Scientist: A tyrosine sits on a strand near the end of our target, a DUF5615 domain-containing protein, and the binder facing it is a nanobody.

The target sequence is MKALCDVHIAFKVVYFLQKNGIETKHVNELPNGCFTADPEICDFADQGDYVMITKDADFLDSFLLQKSPRKLLKINLGNITTSRLIAILEENIDYLKSFFETNEGCIEIYSDRIFAYKPN

The starting nanobody is QVQLVESGGGLVQAGGSLRLSCAASGFTSSILADYWYRQAPGKEREWVAAITVRGGATRYADSVKGRFTISRDNAKNTVYLQMNSLKPEDTAVYYCNVLSVDSGGYFDEYWGQGTQVTVSA

Predicted structure:
Amino acid sequence: MKALCDVHIAFKVVYFLQKNGIETKHVNELPNGCFTADPEICDFADQGDYVMITKDADFLDSFLLQKSPRKLLKINLGNITTSRLIAILEENIDYLKSFFETNEGCIEIYSDRIFAYKPN
Amino acid sequence: QVQLVESGGGLVQAGGSLRLSCAASGFTSSILADYWYRQAPGKEREWVAAITVRGGATRYADSVKGRFTISRDNAKNTVYLQMNSLKPEDTAVYYCNVLSVDSGGYFDEYWGQGTQVTVSA
Repeated sequence: MKALCDVHIAFKVVYFLQKNGIETKHVNELPNGCFTADPEICDFADQGDYVMITKDADFLDSFLLQKSPRKLLKINLGNITTSRLIAILEENIDYLKSFFETNEGCIEIYSDRIFAYKPN
Repeated sequence: QVQLVESGGGLVQAGGSLRLSCAASGFTSSILADYWYRQAPGKEREWVAAITVRGGATRYADSVKGRFTISRDNAKNTVYLQMNSLKPEDTAVYYCNVLSVDSGGYFDEYWGQGTQVTVSA
């Protein structure tokens, strides 16, 4: 599993993922940094086989309507602390790795549940 | 049994309007998105428009942007394509396509049989 974190994902999350053996980049590391257009982010994610990690509904819409990015983790937790997000990711990290190592698709994380969508 | 039934096609002069409908029935899974595609004779099928069920986000091909409007009636499970300012190059069979997800999280795609749209000069 490889991950690409959206501009709104704190670098502490990047370091957590790296500590768990996940090659992780932040959008700020791309040539245009935080000004990188959404289609360019999706193309980079798909070319490098990154899971796009985001809070932004525009990436979920793109996944559903344009089938890109091919691997998406959508965070639907509202205004939570970075520490709380890391705790939720830690609780689910083995499932996330397993899912994205074997599937293209999308996972949505809510406070009380997780949804997974994958092609047949 | 899942069925998608397109209607509203026909013959119209350039500059005219048509409204296509696609009524979905028999779904036991969750519909996530609806699409319109079209295929002209001798050409590959091309995407025209899409809408998400949640949130109602829409997307359009550049060739139809500003002229076509996709919409959905969630109560009737029916998606519409309002086609205005029609051109001869819009002549094609128009297909409804539905993306759903089953209880196991697997995507399913369903296609209608198509409806002919013919735009005369």

How do they meet?

Colleague: Every structure and outcome here is computed, and none is measured in an assay. Numbering runs sequentially along each chain, not by an antibody scheme. That tyrosine, target Tyr117, meets Val101 and Phe107 of the binder's CDR3 loop. Binder Tyr35 in CDR1 and Thr52 and Arg59 in CDR2 rest against Leu65 on a target helix.

Scientist: Does G104N sacrifice binding strength?

Colleague: Yes, predicted strength drops. Binder Gly104 in CDR3 only grazes target Lys118, and with asparagine no reliable binding arrangement emerges, so the contacts leave the loss unexplained.

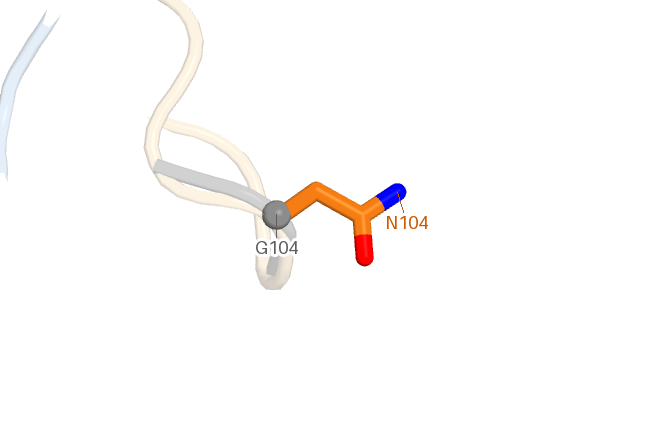
G104N is shown with the old residue gray and the new orange; target residues, otherwise blue, are too distant to appear. These views use one predicted model apiece and draw its polar contacts as dashes; the discussion ignores those that don't recur across predictions.

Scientist: Does the binder attach better after G105W?

Colleague: No, it is predicted to attach far less well. Binder Gly105 makes a backbone-to-backbone hydrogen bond with target Lys118, whereas the tryptophan candidate cannot be placed with confidence. There may be little room for a large ring where the chains run so close.

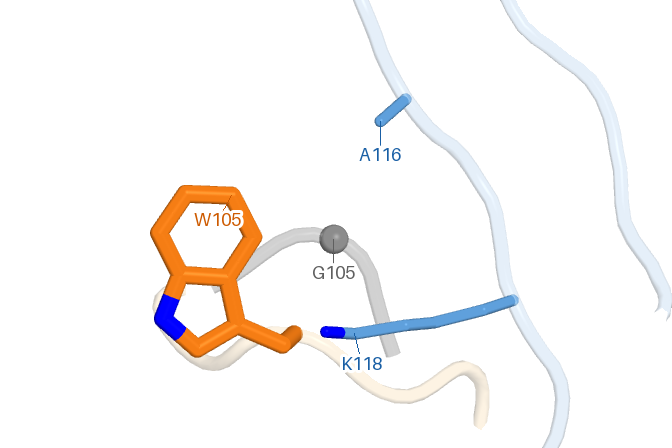
G105W is laid onto the earlier pose, beside target Ala116 and Lys118.

Scientist: What consequence does L99F have?

Colleague: Modelled binding becomes much weaker. Binder Leu99 in CDR3 lightly touches target Leu64, and phenylalanine leaves the complex uncertain. A rigid aromatic ring perhaps fits this space poorly.

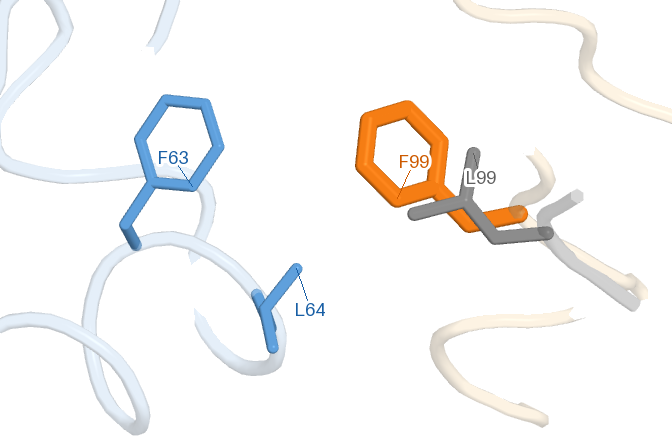
L99F is shown with target Phe63 and Leu64.

Scientist: What is the net effect of combining I51Y, Y106G, F107M and D108I?

Colleague: Essentially none is predicted, so the start remains the running best. Binder Met107 keeps phenylalanine's contacts with target Phe63 and Tyr117 through Asn120, while Gly106 gives up most of tyrosine's packing on target Lys118 and Asn120. Binder positions 51 and 108 have little contact before or after. Packing elsewhere is both gained and lost, so effects may cancel.

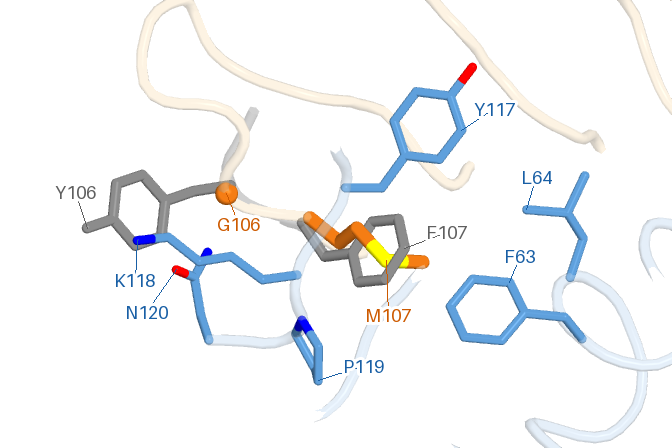
F107M and Y106G are shown with target Phe63, Leu64 and Tyr117 through Asn120.

Scientist: Does V101I cost any strength?

Colleague: Yes, a great deal in the prediction. Binder Val101 lies against target Tyr117, and isoleucine yields no dependable pose. It adds just one carbon, which suggests a tight fit against the ring.

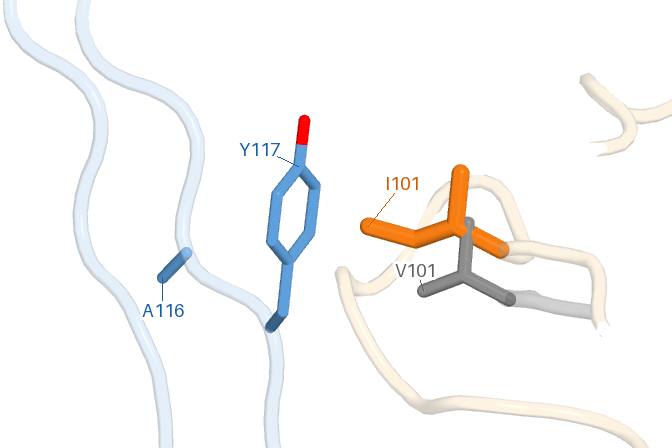
V101I is shown with target Ala116 and Tyr117.

Scientist: Is attachment better with G104F?

Colleague: No, it is expected to be weaker. Glycine's glancing contact with target Lys118 gives way to an uncertain placement, as with asparagine. This version of the loop may prefer glycine's flexibility.

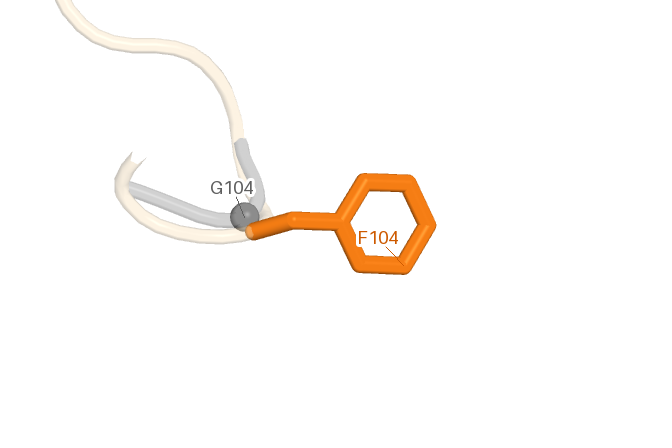
G104F is shown with no target residue near enough to draw.

Scientist: What do Y106G and F107L together do to binding?

Colleague: Predicted binding becomes much stronger, and this candidate is the new running best. Binder Gly106 only brushes the target. Leu107 keeps the packing on target Tyr117 and Lys118, loses that on Phe63 and Pro119, and pairs its backbone with those of both Lys118 and Asn120. Smaller residues may let the loop lie better along the strand, though neither substitution is tested alone.

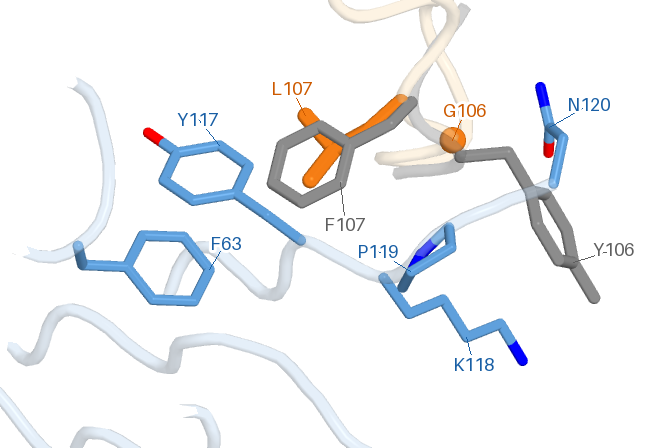
F107L and Y106G are shown with target Phe63 and Tyr117 through Asn120.

Scientist: What is the net effect of adding L99D and D108P?

Colleague: A large computed loss. In the running best, binder Leu99 grazes target Leu64 and binder Asp108 hydrogen-bonds to target Asn120; the candidate has no trustworthy pose. A charge beside a leucine could be responsible, as could proline removing a polar side chain and constraining the backbone.

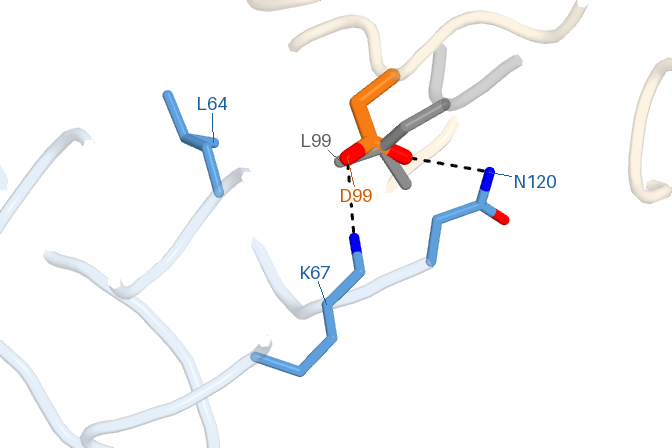
L99D is shown with target Leu64, Lys67 and Asn120.

Scientist: Does A57I give up binding strength?

Colleague: Yes, predicted strength falls sharply. Binder Ala57 in CDR2 sits against target Asp61, but isoleucine finds no steady partner, and binder Arg54 loses its salt bridge to target Glu108. The branched side chain may displace the loop.

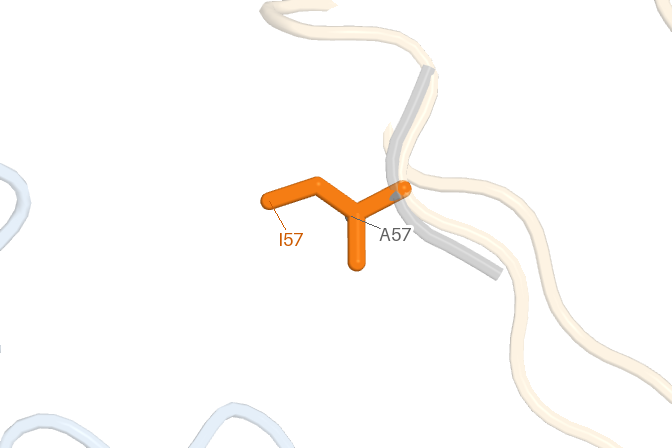
A57I is shown with the old binder laid onto the new pose and no target residue near enough to draw.

Scientist: Does the binder hold on better after T52N?

Colleague: Yes, it is predicted to attach better, and T52N is carried forward. Threonine leans on target Leu64 and Leu65; asparagine keeps Leu65 and adds a hydrogen bond to target Asp61. Its amide plausibly suits a spot where a carboxylate borders a hydrophobic patch. Binder Tyr35 also gains contact with target Lys67.

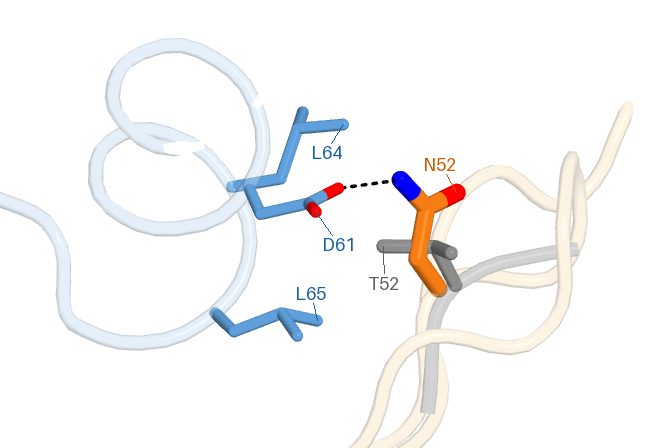
T52N is shown with target Asp61, Leu64 and Leu65.

Scientist: What follows from L32Q, R59I, G105A and L107R together?

Colleague: Modelled binding becomes far weaker, with no reliable pose. Beforehand, binder Leu32 skims target Leu64, binder Arg59 lies against target Leu65 and Gln66, and binder Gly105 and Leu107 hold the strand. Arginine beside target Lys118 could be repelled, but no single substitution can be blamed.

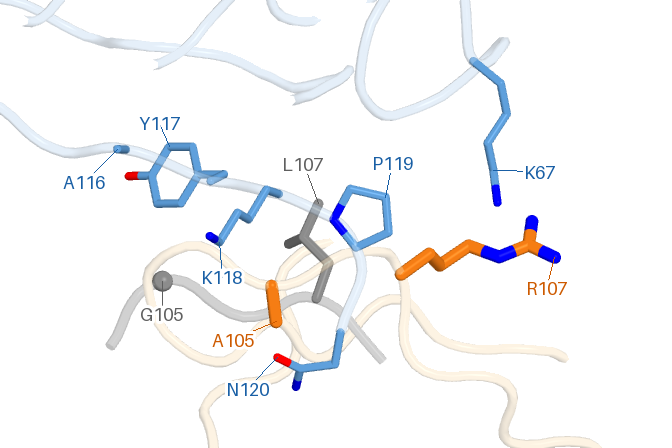
L107R and G105A are laid onto the earlier pose, with target Lys67 and Ala116 through Asn120.

Scientist: What is the net effect of A57I now that the binder has Asn52?

Colleague: A large predicted loss again. Alanine lightly touches target Asp61 and Leu65, while isoleucine only grazes the target's own Ala57. Binder Arg59 gains a salt bridge to target Asp61 but leaves target Gln66, and binder Asn52 loses its hydrogen bond to Asp61.

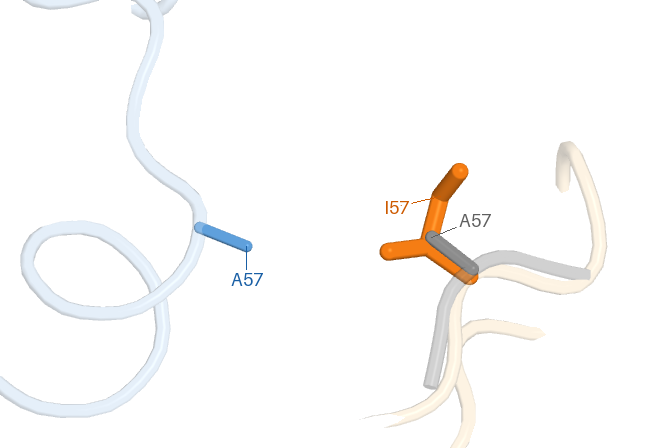
A57I is shown near target Ala57, with the old binder laid onto the new pose.

Scientist: Does pairing A57I with G104N sacrifice strength?

Colleague: Yes, heavily, by the prediction. Binder Ile57 now rests on target Leu65, yet the bond from binder Asn52 to target Asp61 is again missing. Binder position 104 skims target Ala116 either way. Each Ile57 candidate loses a neighbouring polar contact, suggesting that bulk here disturbs CDR2.

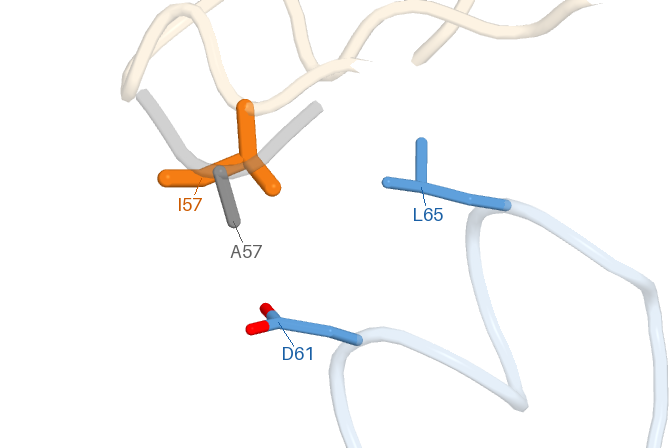
A57I is shown with target Asp61 and Leu65.

Scientist: Is attachment better with Y35V and G104N?

Colleague: No, it is expected to be far poorer. Binder Tyr35 hydrogen-bonds to the backbone of target Leu64 and lies against Leu65 and Lys67. Valine, shorter and without a hydroxyl, scarcely reaches Leu65, and binder Arg59 loses its packing there too. Binder Asn104 merely brushes target Lys118. New packing by binder Leu99 and Leu107 apparently does not compensate.

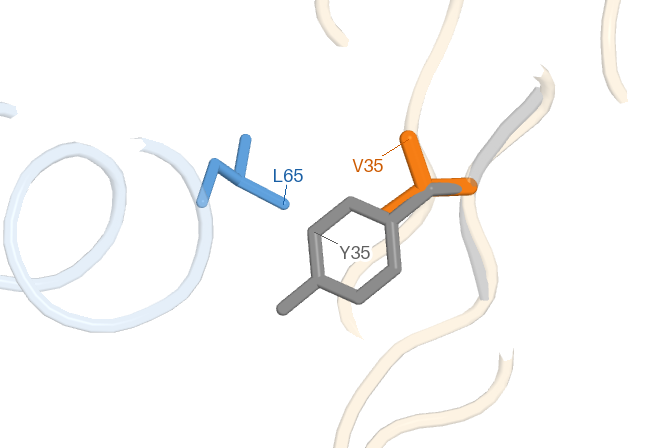
Y35V is shown near target Leu65, with the old binder laid onto the new pose.

Scientist: What consequence do S30E, Y35V, G104N and E109D have together?

Colleague: Predicted binding becomes stronger, and all four are kept. Binder Val35 again gives up tyrosine's contacts, but binder Trp47 and Arg59 gain hydrogen bonds to the backbones of target Leu65 and Asp58, respectively. Arg59 also shifts its packing from target Gln66 to Asp61, while binder Asn104 only skims target Ala116.

Only S30E and E109D separate this candidate from the previous one, so one or both make the difference. Their own contacts do not show how: binder position 30 has no steady partner, and either acid at 109 forms a salt bridge with target Lys67.

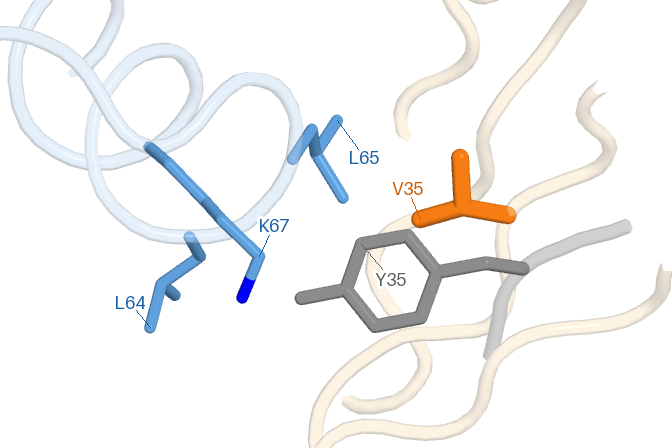
Y35V is shown with target Leu64, Leu65 and Lys67.

Scientist: Which design is best overall?

Colleague: That last candidate, predicted to bind far better than the start, with a confidently modelled interface. It carries S30E, Y35V, T52N, G104N, Y106G, F107L and E109D.

Its sequence is QVQLVESGGGLVQAGGSLRLSCAASGFTSEILADVWYRQAPGKEREWVAAINVRGGATRYADSVKGRFTISRDNAKNTVYLQMNSLKPEDTAVYYCNVLSVDSNGGLDDYWGQGTQVTVSA

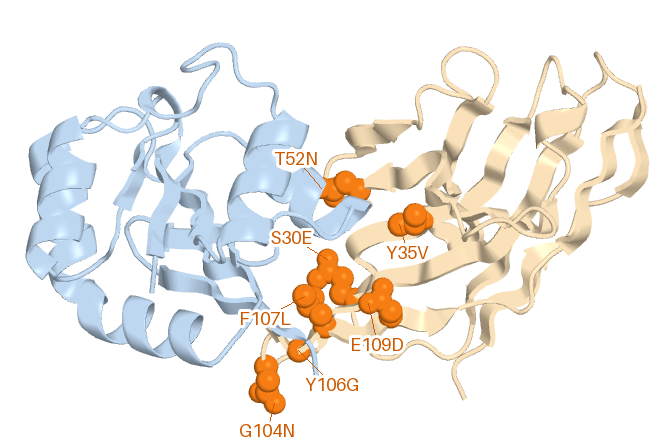
The final complex is shown with the target pale blue, the binder pale orange and the side chains that differ from the start as orange spheres.

Scientist: What does this target want from a binder?

Colleague: Along the strand, the predictions favor a CDR3 backbone paired with target Lys118 and Asn120. That goes with binder glycines at 105 and 106, and Val101 and Leu107 as modest hydrophobic partners for target Tyr117. Binder Asp102 and Asp108 hydrogen-bond to target Asn120, and an acid at binder 109 meets target Lys67.

At the helix, they favor covering target Leu64 with binder Leu99, and target Leu65 with binder Ala50, Asn52 and Arg59. Hydrogen bonds surround that patch, from binder Asn52 to target Asp61, binder Arg59 to target Asp58, Ser62 and Gln66, and framework Trp47 to the target backbone.

They disfavor the bulkier residues tried at binder positions 57, 99, 101 and 105. They also disfavor Y35V with G104N as a bare pair, while favoring it alongside S30E and E109D, so those substitutions are best taken as a set.